Designing a minibinder against a GPW/gp25 family protein

The target is a GPW/gp25 family protein from Cyanophyceae; the sequence shown may be one domain of it.

Target sequence: MTGRKNLVQAVLNRLHTRQGELAELGHPDYGSRLHELMGELNSDRTRRLAELYLRQCLAQESRIAEVVEVSFEPPQRDLGLQTTLAAQVILRPVDELATIVLNVTLAL

Starting binder, 81 residues: SKVNLYIRVLKRILDPVKIAEKQGHDGGFDADLVRMIRKKAKKWKHGKEIYEVLSKVVDNEDYDEKDLQKAIDELKEIAAQ

Predicted structure:
């Protein structure tokens, strides 16, 4: 199936699954490495790694032609935003000109 | 237990639906993930039963949260055996 039907759900499921978690079911590569950032502060380094891991995970999804942009909200003064990453991902599905804007929040 | 992994995946499908809908996206369910984990289900203890439960989900073009929860409950019964 091409286009946007269930694509957002597929992306979210892949992002929220730890890579390796489904190895025992025969799918060792499914998922993301985002969980490796648990325990880190919302620093420039952490955000750069998060972008890398987001892009690596999304590359697994054949219905995505392009990850146009990954951006992050800057950390705020309170501890709640120091322990979370708020990312915006702009992606373009295959065979479409229109983009999808997806917001992803990670607990660190 | 392998059955517990299947349960975890189905629950994971339920959680992001609300996130996608709050952001104004089509909340369609990820049947492809269910098909993916179904591929090798028959290899495990109770694998034929697991395969059948997962097939009910992917064969229903318009399944809803109640259908997915029913599948989770059926898998929990299998896990208790």
């Amino acid at each position: 199936m091409t286009g946007r039907k269930n694509l957002v759900q597929a992306v979210l499921n892949r992002l929220h699954t730890r890579q390796g978690e489904l190895a025992e079911l025969g799918h060792p590569d499914y998922g993301s490495r985002l969980h490796e950032l648990m325990g880190e502060l919302n620093s420039d380094r952490t955000r750069r790694l998060a972008e890398l891991y987001l892009r690596q995970c999304l590359a697994q999804e054949s219905r995505i032609a392009e990850v146009v942009e990954v951006s992050f909200e800057p950390p705020q003064r309170d501890l709640g935003l120091q322990t979370t990453l708020a990312a915006q991902v702009i992606l373009r599905p295959v065979d479409e000109l229109a983009t999808i804007v997806l917001n992803v929040t990670l607990a660190l | 237990s392998k059955v517990n992994l299947y349960i975890r995946v189905l629950k994971r499908i339920l959680d992001p639906v609300k996130i996608a809908e709050k952001q104004g996206h089509d909340g369609g369910f990820d049947a492809d993930l269910v098909r993916m984990i179904r591929k090798k289900a028959k290899k495990w203890k109770h694998g034929k039963e697991i395969y059948e439960v997962l097939s009910k989900v992917v064969d229903n073009e318009d399944y809803d949260e109640k259908d997915l929860q029913k599948a989770i409950d059926e898998l929990k019964e299998i896990a208790a055996q």

Every structure here, and every gain, loss or neutral result, is a computed estimate and not a measurement.

1. Met36 sits in the binder's helix 2. What happens with Met36→Lys? Prediction: the modelled interface deteriorates, and the incumbent stays. Met36 packs on target His27 and Tyr30 and makes a backbone hydrogen bond to His27. Lys36 keeps only the packing on His27, the pose shifts, and binder Arg8 loses its salt bridge with target Glu21. A likely reason is that a charged side chain suits this spot beside Tyr30 less well than a greasy one.

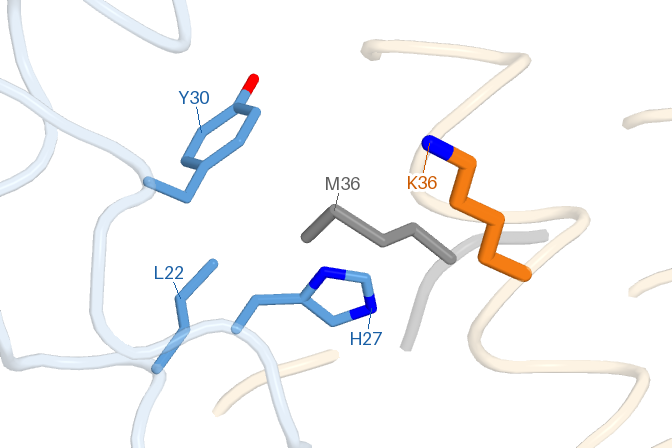
Met36→Lys in close-up, with the old side chain in gray, the new one in orange and target residues Leu22, His27 and Tyr30 in blue. In every panel, a dashed line is a polar contact in that particular model; the text goes by what most predictions agree on, which may be fewer bonds.

2. Asp30 lies in the loop before helix 2. How does the binder fare with Asp30→Asn, which swaps an acid for its neutral amide? Prediction: the design is less likely to bind, by the model, so Asp30 stays. Asp30 packs on target Ala10 and hydrogen-bonds to Asn13. Asn30 turns to Asn6, Gln9 and Ala10, with hydrogen bonds to the first two, while Met36 loses its backbone bond to His27. More local contacts do not help here; the lost negative charge may matter.

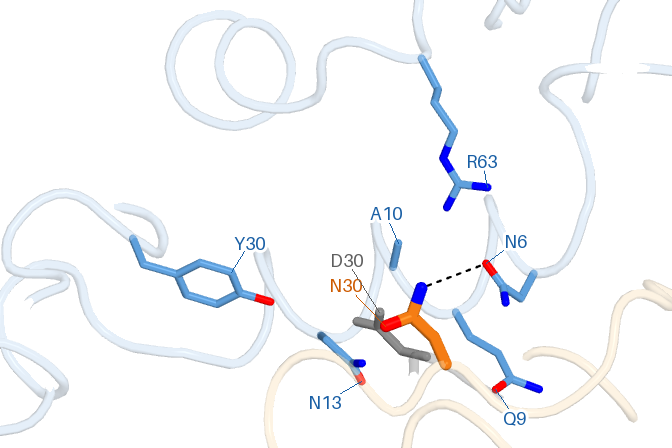
Asp30→Asn beside target residues Asn6, Gln9, Ala10, Asn13, Tyr30 and Arg63.

3. Gln23 is near the end of helix 1. What does the reverse kind of swap, Gln23→Glu, do? Prediction: predicted affinity falls, and the incumbent is unchanged. Gln23 packs on target Asn103 and its side chain hydrogen-bonds to that residue's backbone. Glu23 still packs there but loses the hydrogen bond, and Arg8's salt bridge with Glu21 goes too. The added negative charge is probably a poorer match than the neutral amide.

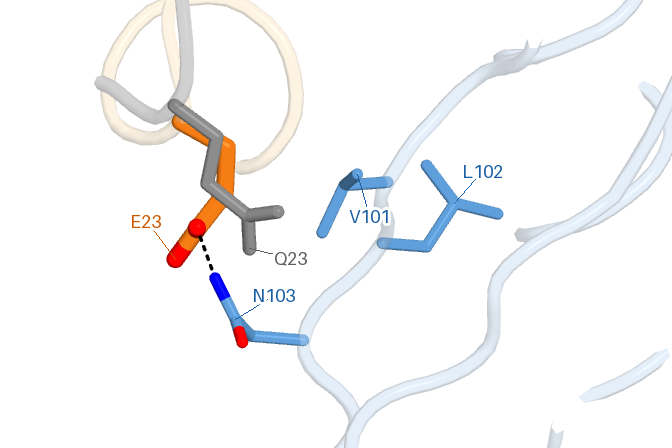
Gln23→Glu near target residues Val101, Leu102 and Asn103.

4. Asp32 opens helix 2. Can the position take a large aromatic ring, Asp32→Trp? Prediction: predicted binding is much weaker, and Asp32 remains. Asp32 only grazes target Arg63. With Trp32 the model settles on no reliable pose, so its contacts cannot be read. One plausible factor is the loss of an acid near a positively charged arginine.

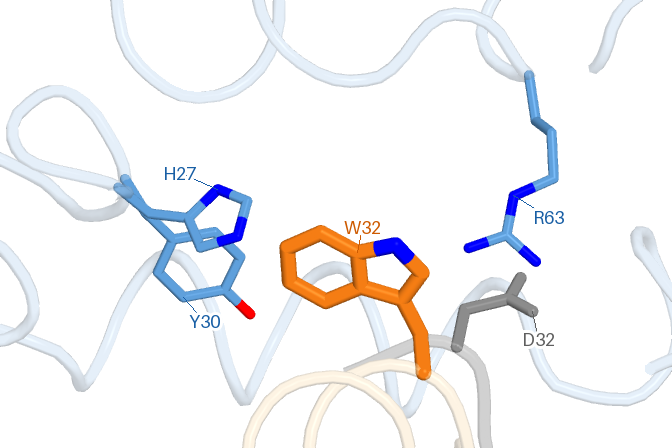
Asp32→Trp with target residues His27, Tyr30 and Arg63.

5. Leu5 is in the first half of helix 1. What does Leu5→Tyr change? Prediction: almost nothing; the design is about as likely to bind, by the model, and the incumbent keeps Leu5. Leu5 packs on target Leu25. Tyr5 does so too, adding contact with Glu24 and a side-chain hydrogen bond to the backbone of Glu21. Against that, Arg8 loses its salt bridge with Glu21 and Met36 its backbone bond to His27. These gains and losses may roughly cancel.

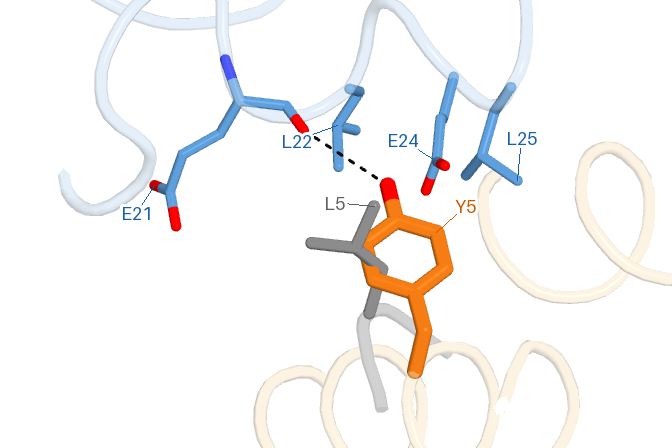
Leu5→Tyr and target residues Glu21, Leu22, Glu24 and Leu25.

6. Leu33 is in helix 2. Does it matter whether this side chain is greasy or polar, as in Leu33→Asn? Prediction: it does, and the modelled interface deteriorates; Leu33 stays. Leu33 packs on target Asn13 and Tyr30. Asn33 still packs on Asn13 and hydrogen-bonds to Tyr30 instead of packing on it. The new hydrogen bond apparently does not repay the lost hydrophobic contact.

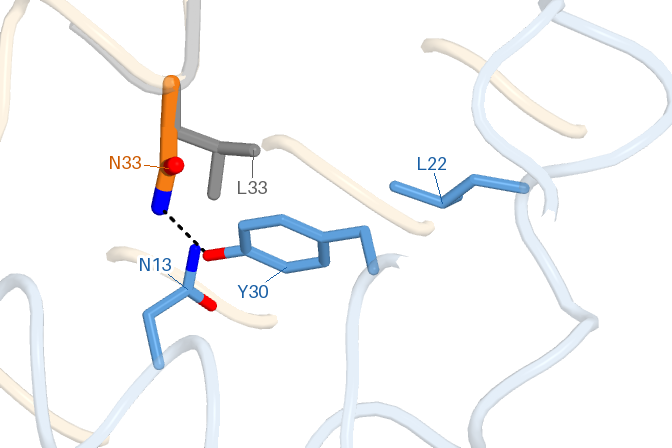
Leu33→Asn with target residues Asn13, Leu22 and Tyr30.

7. Back to helix 1: how does Gln23→Tyr, a larger and aromatic replacement, compare with the incumbent? Prediction: it is far less likely to bind, by the model, and Gln23 is kept. The glutamine's packing and hydrogen bond at target Asn103 have no readable successor, because the model gives no pose to trust. The ring may simply be too big for this site.

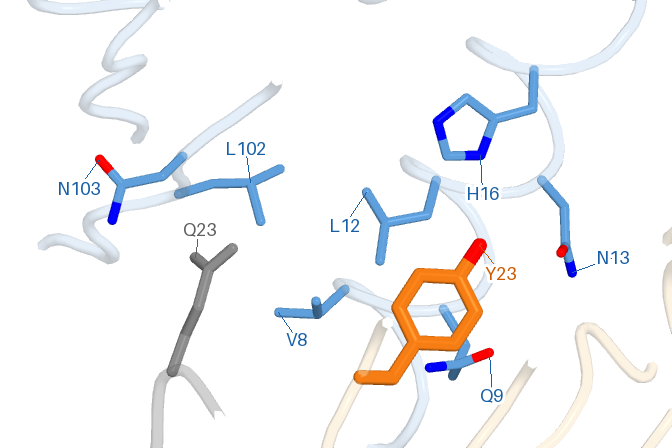
Gln23→Tyr, the variant laid onto the earlier design's pose, with target residues Val8, Gln9, Leu12, Asn13, His16, Leu102 and Asn103.

8. And a small polar side chain at the same place, Gln23→Ser? Prediction: predicted affinity falls sharply, and the incumbent stands. Again no dependable pose emerges, so the new contacts are unknown. Serine is much shorter than glutamine and may not reach Asn103 as Gln23 does.

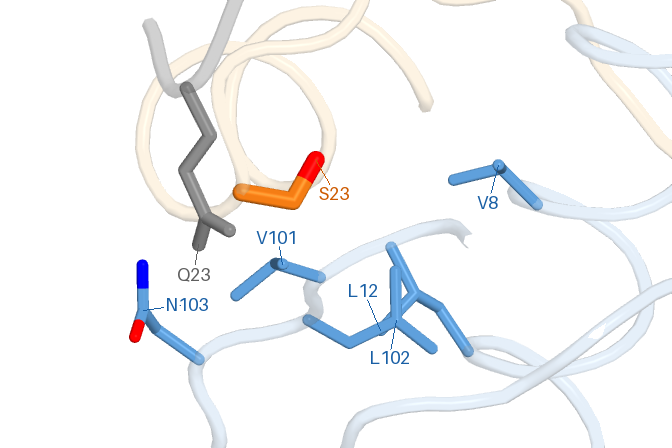
Gln23→Ser near target residues Val8, Leu12, Val101, Leu102 and Asn103.

9. Two changes come together in this round: Arg12→Lys in helix 1 and Met36→Leu in helix 2. Where do they leave the binder? Prediction: predicted binding is stronger, and both changes join the incumbent. Lys12 keeps the arginine's salt bridge with target Glu21 but loses its hydrogen bond to Thr17. Leu36 retains every contact of Met36, on His27 and Tyr30. Elsewhere, Pro16 and Ala20 now pack on Gln9, and Gly28 gains a backbone hydrogen bond to Asn6. This round alone cannot say which change deserves the credit.

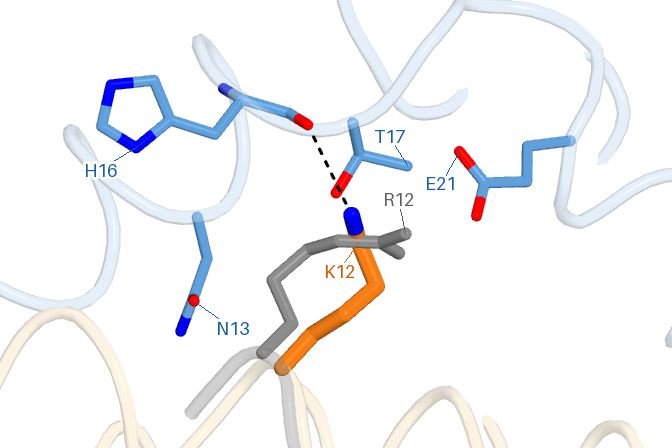
Arg12→Lys, one of the two changes, with target residues Asn13, His16, Thr17 and Glu21.

10. His25 is in the loop after helix 1. What follows from His25→Tyr? Prediction: the new design is less likely to bind, by the model, and His25 stays. His25 packs on target Val8 and its side chain hydrogen-bonds to the backbone of Val101. Tyr25 keeps both and also packs on Ile100 and Val101. But Pro16 and Ala20 lose their contact with Gln9, and Gly28 its bond to Asn6. The bulkier ring may cost more nearby than it earns.

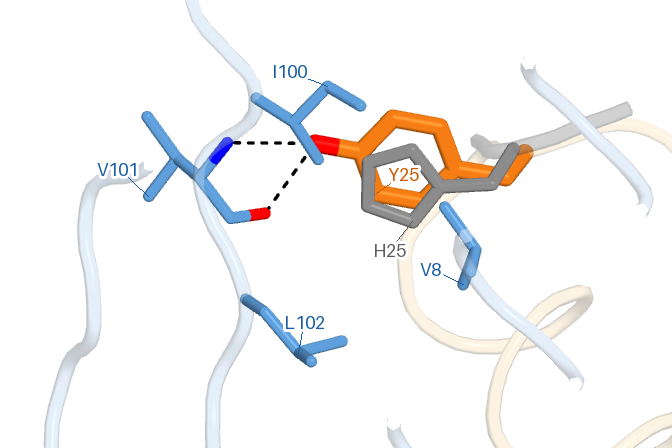
His25→Tyr with target residues Val8, Ile100, Val101 and Leu102.

11. Helix 1 now takes two changes, Lys2→Thr and Lys12→Leu. How does the binder respond? Prediction: the modelled interface deteriorates badly, and neither is kept. Lys2 lies only loosely against target Glu24 and Leu25, and Thr2 has no steady contact. Lys12 loses its salt bridge with Glu21, and Leu12 packs on Thr17 instead. Both changes remove a positive charge near target acids, a likely handicap, though their shares cannot be separated.

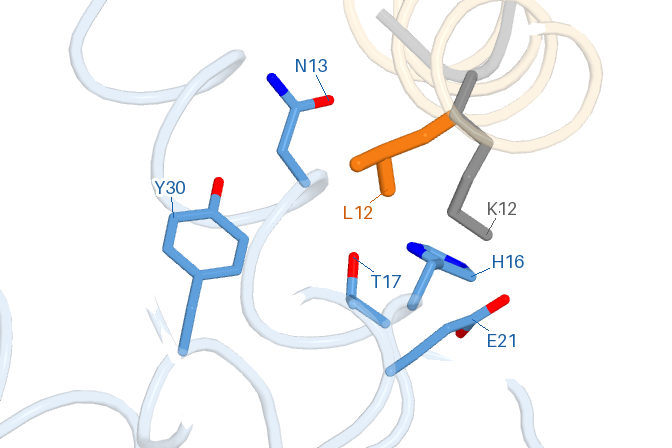
Lys12→Leu, one of the two changes, with target residues Asn13, His16, Thr17, Glu21 and Tyr30.

12. Gly28 is in the loop between the helices. What if it gains a side chain, Gly28→Thr? Prediction: predicted binding is weaker, and the glycine remains. Gly28 makes backbone hydrogen bonds to target Asn6 and Gln9. Thr28 replaces them with a side-chain hydrogen bond to the backbone of Lys5. The added bulk may keep the loop from holding its earlier contacts.

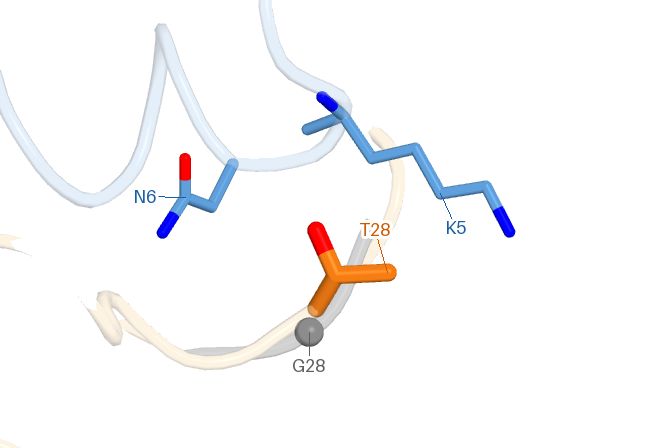
Gly28→Thr beside target residues Lys5 and Asn6.

13. Pro16 is in the middle of helix 1. What does Pro16→Leu do? Prediction: predicted affinity rises, and Leu16 joins the incumbent. Pro16 packs on target Gln9 and Leu12; Leu16 packs on Leu12, Asn13 and His16. Some neighbors lose contacts: Ile19 with Leu12, Ala20 with Gln9, and Gly28 with Asn6. The longer, flexible hydrophobic side chain probably covers this surface better.

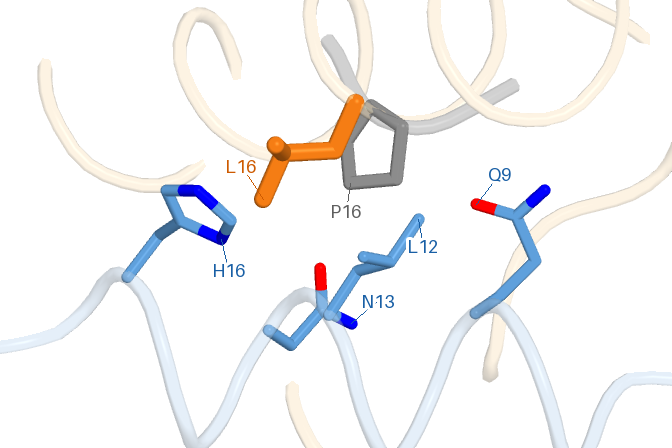
Pro16→Leu with target residues Gln9, Leu12, Asn13 and His16.

14. Asp26 is in the loop. Does one extra carbon matter, Asp26→Glu? Prediction: hardly; the modelled interface is about as good as before, and the incumbent keeps Asp26. Neither side chain has a steady contact with the target, and the charge is the same, which fits a neutral result.

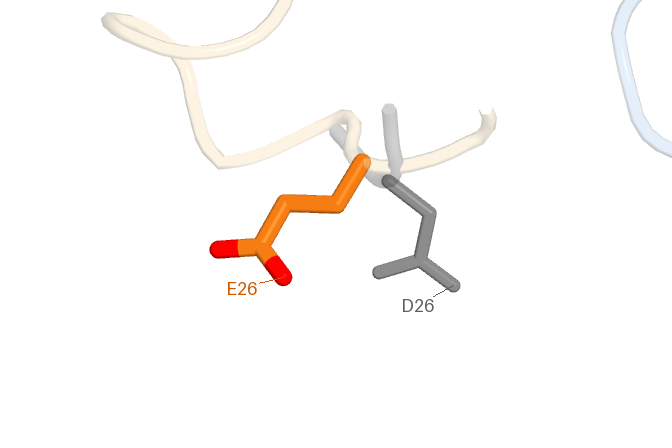
Asp26→Glu, where no target residue is close enough to be drawn.

15. Asp30→Thr and Leu33→Ile arrive as a pair. What becomes of the contacts around helix 2? Prediction: the binder is far less likely to bind, by the model, and both original residues stay. Asp30 packs on target Gln9 and Ala10 and forms a salt bridge with Arg63; Thr30 keeps the packing only. Ile33 holds on to Asn13 and Tyr30 and adds Leu22. Lys40 gives up its hydrogen bond to the backbone of Gly26. The lost salt bridge is a plausible cause, but the pair cannot be split.

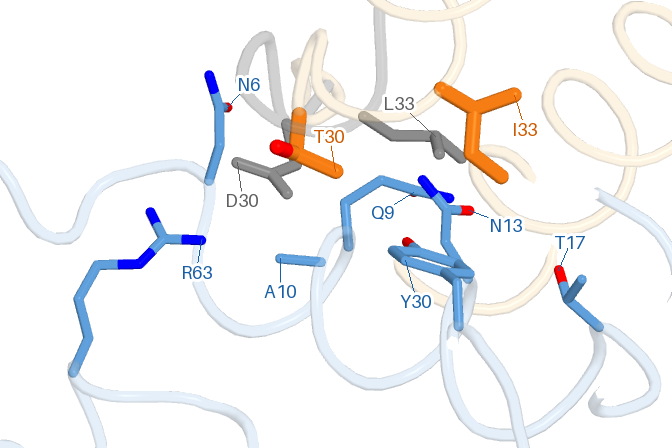
Asp30→Thr and Leu33→Ile with target residues Asn6, Gln9, Ala10, Asn13, Thr17, Tyr30 and Arg63.

16. Position 12 returns to its starting residue, Lys12→Arg, now alongside Leu16 and Leu36. Which basic side chain does the model prefer? Prediction: arginine; predicted binding is stronger, and Arg12 joins the incumbent. Both residues pack on target His16, hydrogen-bond to its backbone and form a salt bridge with Glu21. Arg12 adds a hydrogen bond to Thr17, and Arg8 now packs on Glu21. Arginine's greater capacity for hydrogen bonding probably helps.

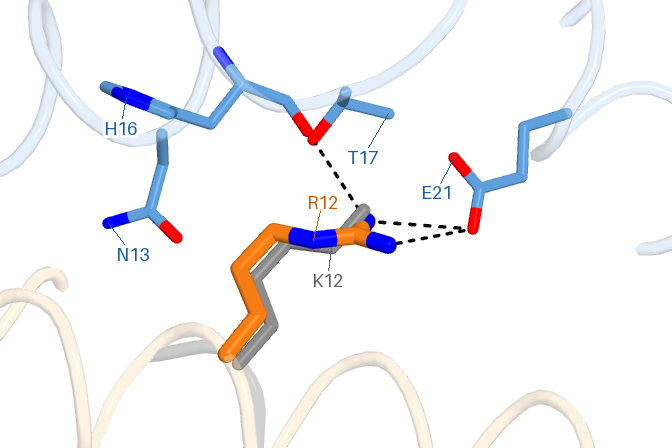
Lys12→Arg with target residues Asn13, His16, Thr17 and Glu21.

17. One more pair: Ile13→Lys in helix 1 and Asp30→Trp in the loop. How do they compare with the incumbent? Prediction: the modelled interface deteriorates, and neither is adopted. Residue 13 only brushes target Asn13 either way. Asp30 leaves Gln9 and Ala10, while Trp30 packs on Asn6 and makes a backbone hydrogen bond to it. Arg12 loses its bond to Thr17. Swapping a small acid for a large neutral ring may be to blame, but the changes are not tested apart.

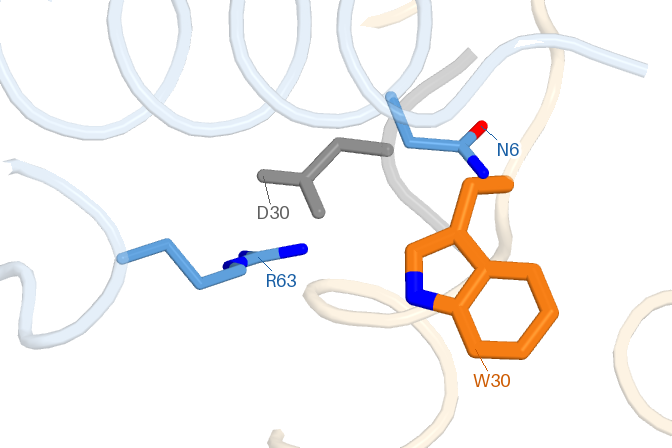
Asp30→Trp, the old binder laid onto the new pose, with target residues Asn6 and Arg63.

The best design overall is the one from round 16, predicted to bind far more strongly than the start. With Arg12 restored, it differs from the start only in Leu16 and Leu36.

Final binder: SKVNLYIRVLKRILDLVKIAEKQGHDGGFDADLVRLIRKKAKKWKHGKEIYEVLSKVVDNEDYDEKDLQKAIDELKEIAAQ

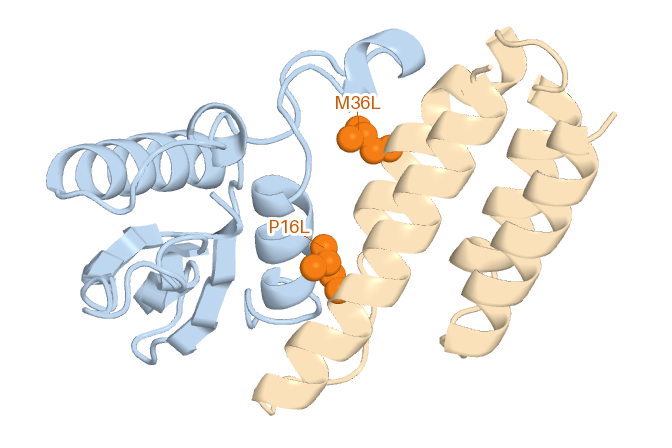
The whole final complex, target in pale blue and binder in pale orange, with the side chains that differ from the start as orange spheres.

What does this target want from a binder? The predictions favor hydrophobic side chains at positions 16, 33 and 36. Leu16 covers target Leu12, Asn13 and His16; Leu33 and Leu36 meet around Tyr30, with Leu36 also on His27. Lysine at 36 and asparagine at 33 both do worse. Leucine's edge over methionine at 36 is likely but not isolated.

Facing Glu21, position 12 favors a positive charge, arginine over lysine. Near Arg63, the acids Asp30 and Asp32 are best kept: every replacement tried at either does worse, though two of those at 30 came with a partner. Position 23 wants glutamine, since acidic, bulky and short substitutes all lose ground. His25 and Gly28 are also best left alone, while Leu5 tolerates tyrosine and Asp26 tolerates glutamate.

The model advises against large rings at 23, 25 and 32, and against counting contacts as proof: several changes gain some and still fall behind.